The target is a calcium-binding protein.

Target sequence: MAKSPQNKEAEYEKMLEEATVDCYGEEEEFLGVLCALEDNLKFPFDAIVLVRPVKIVGVDAKKSSLRAGIVMKARIDGCAKEQSAAVFMVDVADKGSENEKWLEWAKWWGRR

Starting binder sequence: SFRRALRQLERILATPAGRERVDERIEALRRQLEEAGIDPPEDPDEHLGEFIALLSEPIFEFLVASLQ

Backbone model:
């Protein structure tokens, strides 16, 4: 029973509090979340985006905003051009990994 | 490059195989939007233009690139 929905929400709220220490307002909170992802995700990692295997190679800070949400840099095998994927589209391949935890946390934050 | 992506999508949709790949992508996106709490258009086949309009330009470009 260690991973009930209420316990997961409490864990996510604690992660948010830590990511947004001394943040004031929505824009600073967003930047805090973005920085927490950059600091804690281990790039590159494998994921599925729109049924395609990709490698996620970073957070795209320039394309990320309160309006656009969190945007990730992705590489599709056989495609020379780096692509963008919204965080809600990213399904981390390595289930149970720290990368999956941080990605699911970011999705939870976007739903709030 | 948005116009280039649109022309590429039109070429892909011109074939049955290309249409099937597009349908697969649209269904996957529909599921992800629902999980994210975003209401998708009710019928993607009849509302493809509205569906595309929900996407930011980079996300639309990803969609088209994934069809290659």

All structures and binding effects below are model predictions, and experiments might show something different.

## Round 1: Q32K

Q32K leaves the binder a much stronger binder by prediction. Q32, in helix 2, lies against target F88 and M89 and hydrogen-bonds to the M89 backbone. Lysine keeps the packing and trades the hydrogen bond for a salt bridge with target D91, which plausibly outweighs repulsion from target K107 nearby. Elsewhere, binder I59 shifts from target A86 to F88, and binder E61 loses its salt bridge with target K81. This variant becomes the template.

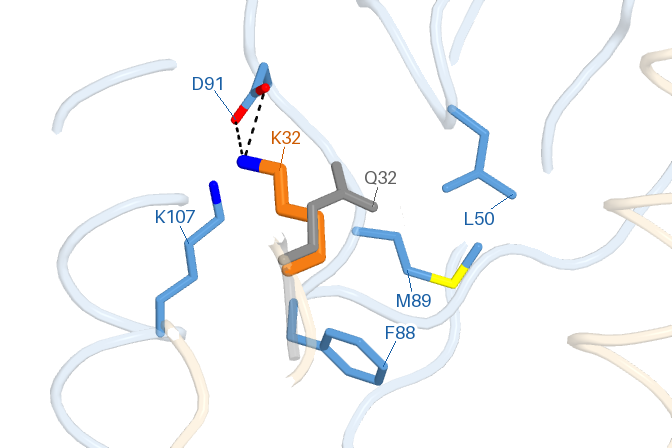
Q32K beside target F88, M89, D91 and K107, with the old side chain gray, the new one orange and target residues blue. Each close-up shows one of several predicted models, with close polar atoms joined by dashes; some don't hold up in repeat predictions, and the text doesn't count them.

## Round 2: P58F

In this model, P58F appears to leave the binder far worse at binding the target. P58, in helix 4, only grazes target S84. The variant has no reliably modelled complex, so contacts cannot explain the drop. The change is set aside.

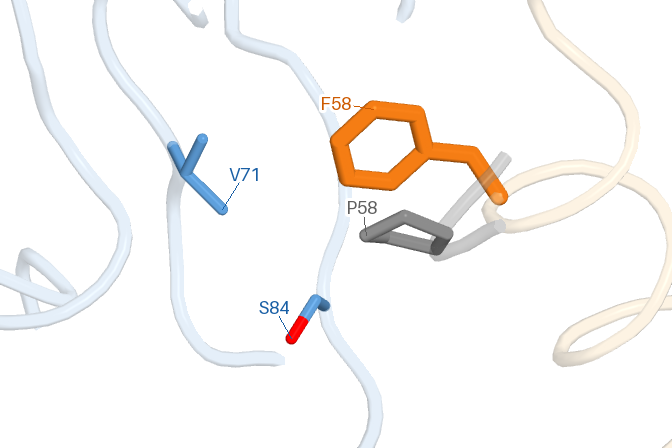
P58F with target V71 and S84.

## Round 3: L63G

L63G is classified as strongly affinity-reducing in the prediction. L63, in helix 4, has only slight contact with target L50, and the glycine variant cannot be placed with confidence. Glycine removes a hydrophobic side chain and tends to destabilize helices, so the cost may lie in the binder's own fold. Leucine stays.

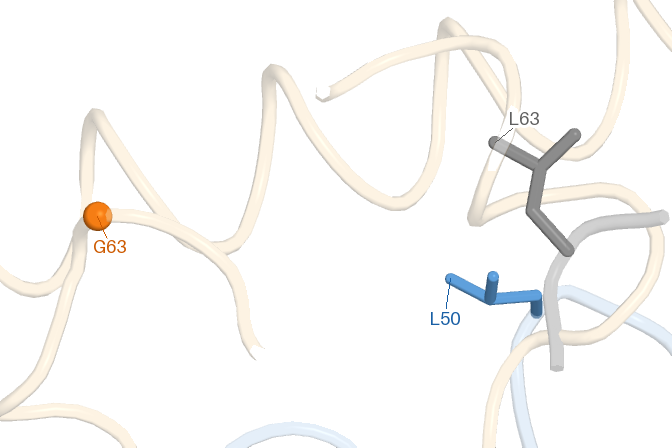
L63G laid onto the earlier design's pose, with target L50.

## Round 4: E24K+E61D

The E24K+E61D variant roughly keeps its predicted affinity. In helix 2, E24 rests on target V51, which lysine only brushes. In helix 4, position 61 skims target Q83 with either acid. Binder R25 also loses its hydrogen bond to the target L50 backbone, at no evident net cost. Neither change is kept.

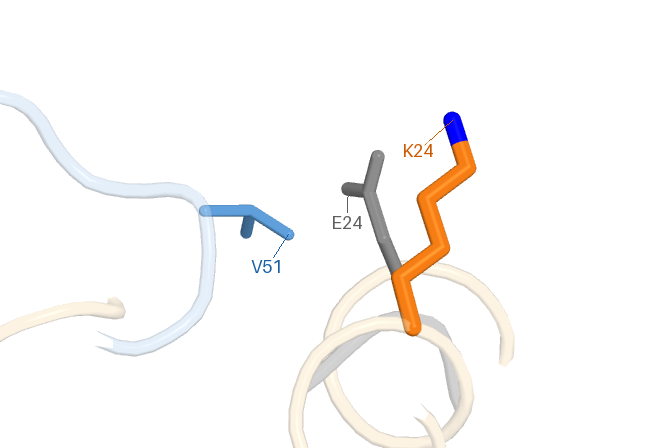
E24K with target V51.

## Round 5: K32L

K32L makes for a much weaker binder in the model. Leucine still covers target F88 and M89 but cannot pair with D91, and binder A28 loses contact with target L50. Hydrophobic packing alone seems insufficient here, even with the repulsion from target K107 gone. The template keeps lysine.

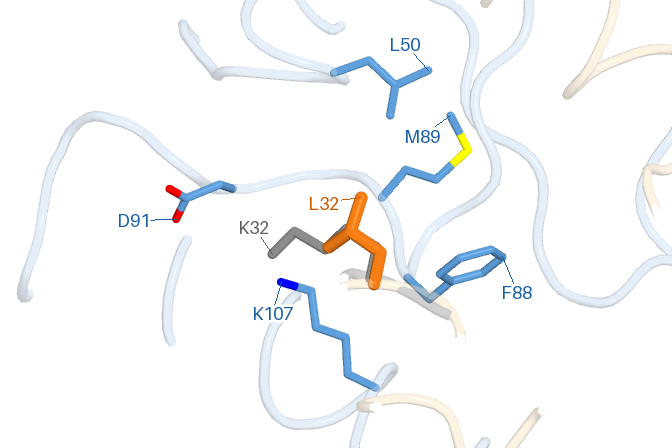
K32L with target L50, F88, M89, D91 and K107.

## Round 6: K32R

In this model, K32R appears to leave the binder worse at binding. Arginine retains both the packing on target F88 and M89 and the salt bridge with D91, so the contacts do not explain the loss. Its broad, flat tip may fit less well than lysine's compact amine. Lysine stays.

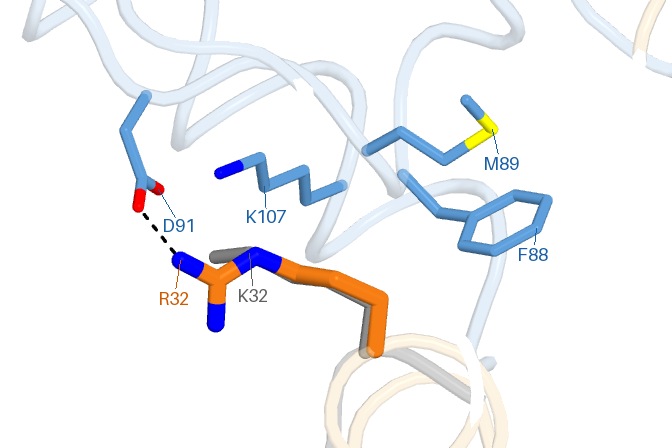
K32R with target F88, M89, D91 and K107.

## Round 7: R25I

The prediction classes R25I as affinity-reducing. R25, in helix 2, lies across target L50 and V51 and hydrogen-bonds to the L50 backbone, despite sitting near positively charged target R52. Isoleucine keeps only the L50 packing, while binder R21 now approaches target R52. Since round 4 tolerates losing the hydrogen bond, shorter reach or the new charge pairing may matter too. Arginine stays.

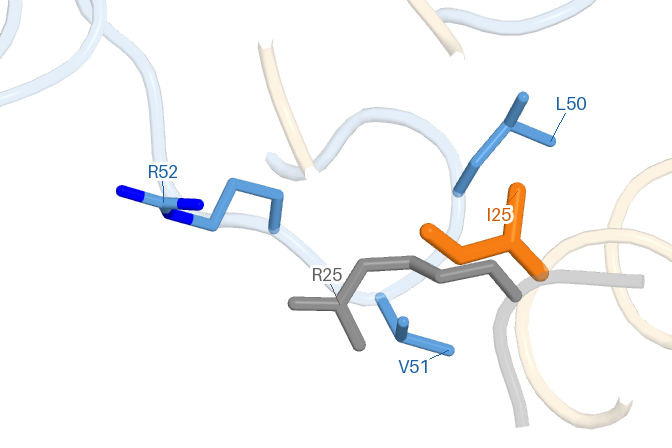
R25I with target L50, V51 and R52.

## Round 8: I59V+L67M

The I59V+L67M variant holds about the same computed affinity. Both changes sit in helix 4. I59 meets target F88 and M89, while the smaller valine reaches only M89. Position 67 hardly touches target R52 with either side chain. These conservative swaps seem tolerated together, but are not adopted.

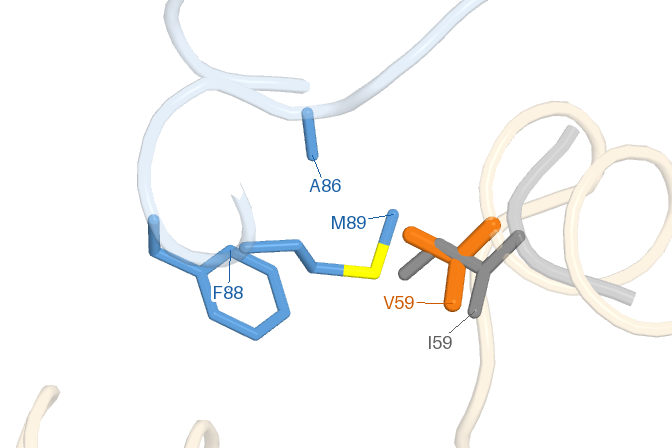
I59V with target A86, F88 and M89.

## Round 9: E34R+P58F

E34R+P58F yields a stronger binder by prediction. Where P58 only grazes target S84, phenylalanine nestles against target K63, V71, S84, A85 and A86, a mostly strand surface that offers the ring nonpolar contact. Position 34, in helix 2, has no persistent target contact before or after.

P58F alone fares far worse on the same template in round 2, so the ring's benefit seems to depend on E34R. The contacts do not show why, and E34R is never tried alone. The pair enters the template.

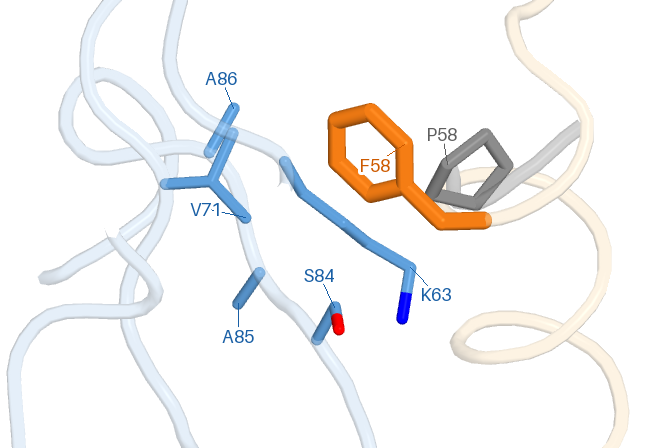
P58F with target K63, V71, S84, A85 and A86.

## Round 10: R25I+A65V

In this model, R25I+A65V appears to leave the binder much worse at binding. No dependable complex emerges to compare with the template, where R25 engages target L50 and V51, and A65, in helix 4, sits against target Q83. R25I is already unfavorable in round 7. Valine may add crowding or helix strain, but its share is not isolated. Both changes are dropped.

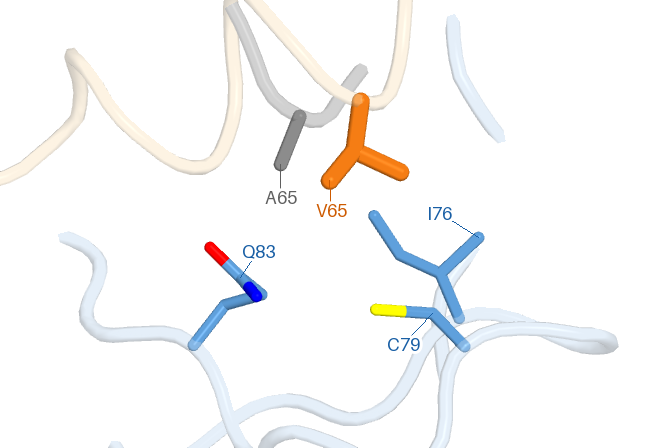
A65V with target I76, C79 and Q83.

## Round 11: S56P

S56P falls in the affinity-enhancing class by prediction. Neither residue holds a contact with the target, and binder F58 loses its contact with target A85, so the interface does not explain the gain. Proline may stiffen this loop just before helix 4, helping to position the helix. S56P joins the template.

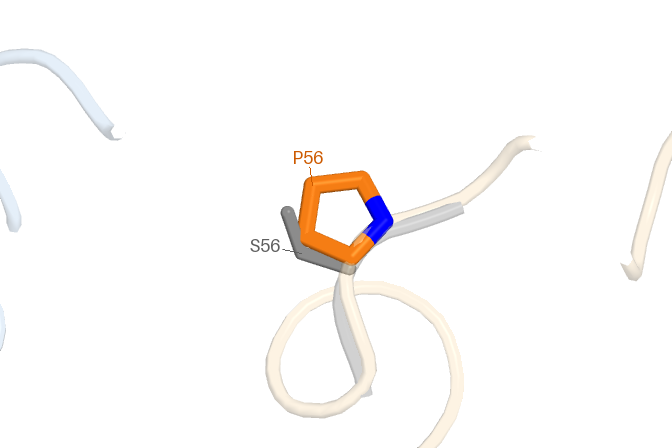
S56P, with no target residue close enough to draw.

## Round 12: H47D+F51Y

The H47D+F51Y variant keeps roughly its predicted affinity. Both positions lie in helix 3, without lasting target contacts before or after. Binder F58 regains target A85, while binder Q68, at the chain's end, loses a backbone hydrogen bond with target R52. The template is unchanged.

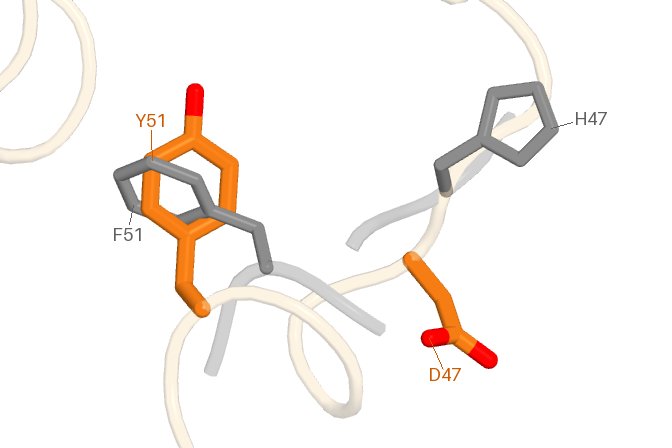
H47D+F51Y, with no target residue close enough to draw.

## Round 13: H47D

H47D leaves an about equally good binder in the model. Neither histidine nor aspartate engages the target, and no other contacts shift, which suggests that a negative charge here matters little. The change is not kept.

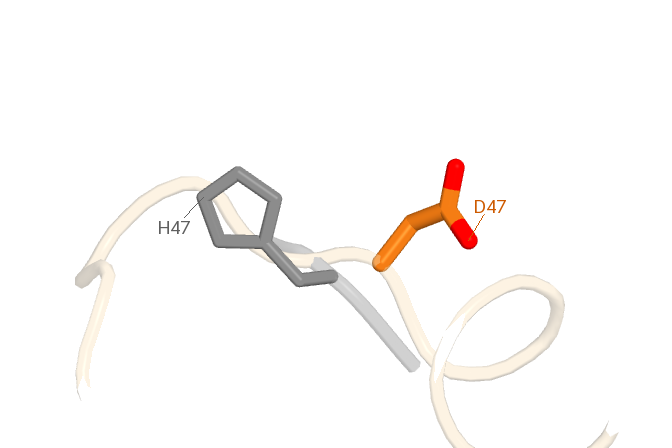
H47D, with no target residue close enough to draw.

## Round 14: D23R+F51Y

In this model, D23R+F51Y appears to leave the binder no better or worse at binding. The charge reversal at position 23, in helix 2, creates no steady target contact, and neither does the tyrosine. The binder's F58 and Q68 contacts shift as in round 12. Neither change carries forward.

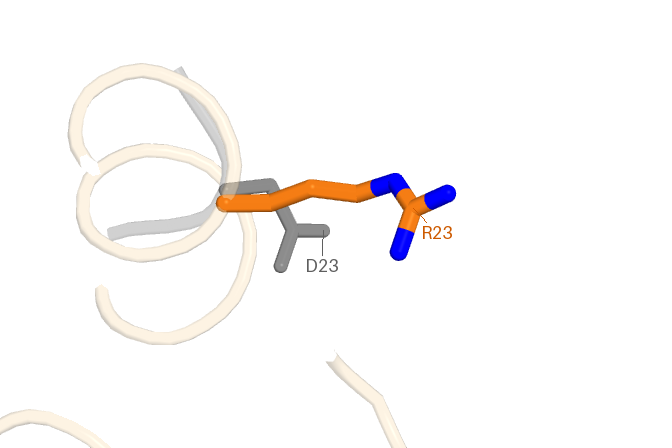
D23R, with no target residue close enough to draw.

## Round 15: R25M+K32A

R25M+K32A is classified as affinity-reducing in the prediction. Methionine keeps target L50 but gives up V51 and the backbone hydrogen bond. Alanine keeps target F88 but reaches neither M89 nor D91. Binder L63 loses target L50 and binder Q68 its hydrogen bond, while binder F58 regains target A85. The drop fits earlier results at both positions, though it cannot be divided between them. The template stands.

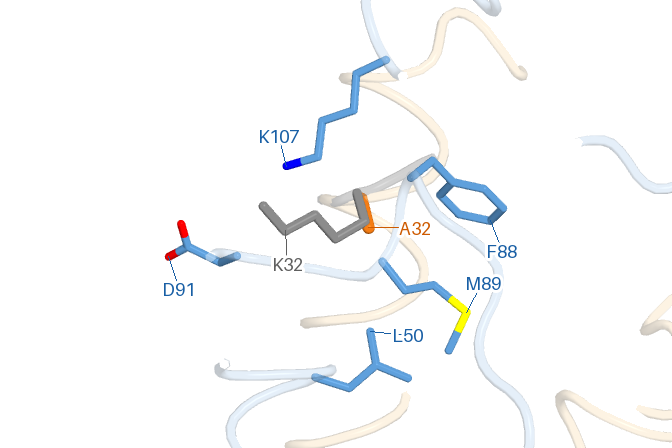
K32A with target L50, F88, M89, D91 and K107.

## Round 16: F51Y

The F51Y variant shows essentially unchanged computed affinity. The added hydroxyl finds no target partner. Binder F58 again picks up target A85 as binder Q68 releases target R52, so these contacts either offset each other or count for little. Phenylalanine stays.

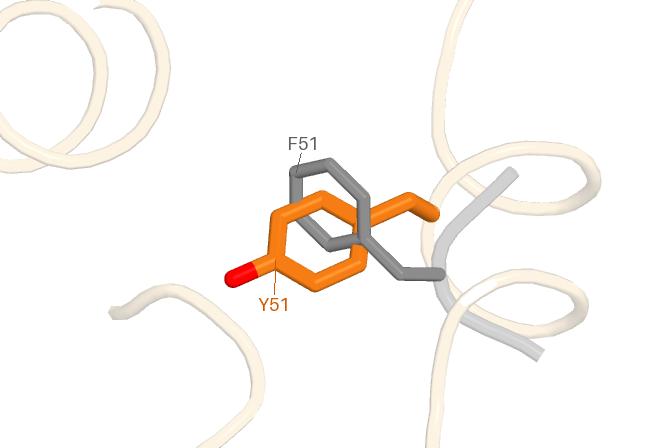
F51Y, with no target residue close enough to draw.

## Round 17: D23R+H47D

D23R+H47D gives a binder predicted to be about as good as the template. Neither position contacts the target steadily with either residue. Binder F58 regains target A85, this time without loss of the Q68 bond, suggesting that the A85 contact adds little. Neither change is kept.

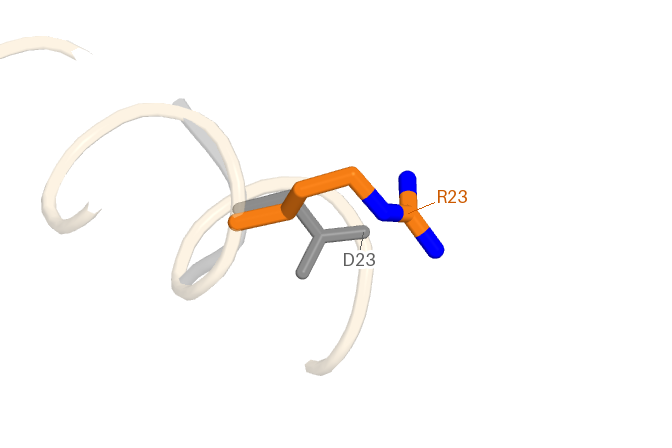
D23R, with no target residue close enough to draw.

## What the predictions favor

The best design is the round 11 template, Q32K+E34R+S56P+P58F. It has a confidently modelled interface and is predicted to bind far better than the starting binder.

Final binder sequence: SFRRALRQLERILATPAGRERVDERIEALRRKLREAGIDPPEDPDEHLGEFIALLPEFIFEFLVASLQ

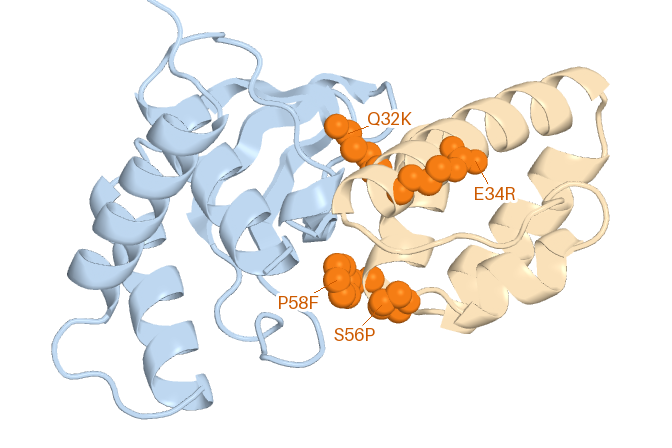
The whole final complex, with the target pale blue, the binder pale orange and side chains that differ from the start as orange spheres.

The predictions favor a largely hydrophobic face built from helices 2 and 4. Binder L29, L33, A36 and I59 surround target F88, and binder A28, L29 and L63 meet target L50. Binder F62 spans target V49, L50, V54, I76, Q83 and A85, while binder S66 and Q68 make backbone hydrogen bonds with target R52. Most of these positions are never varied, so their importance is inferred from structure.

At the edges of this face, the model prefers long, positively charged side chains: lysine at binder position 32, lying across target F88 and M89 to reach D91, and arginine at 25, along target L50 and V51. Phenylalanine at 58 is favored when accompanied by arginine at 34, and proline suits the loop at 56.

The predictions disfavor leucine or arginine at 32, isoleucine at 25, glycine at 63, P58F without E34R, and the pairs R25M+K32A and R25I+A65V. The changes tried at binder positions 23, 24, 47, 51, 59, 61 and 67 make little predicted difference.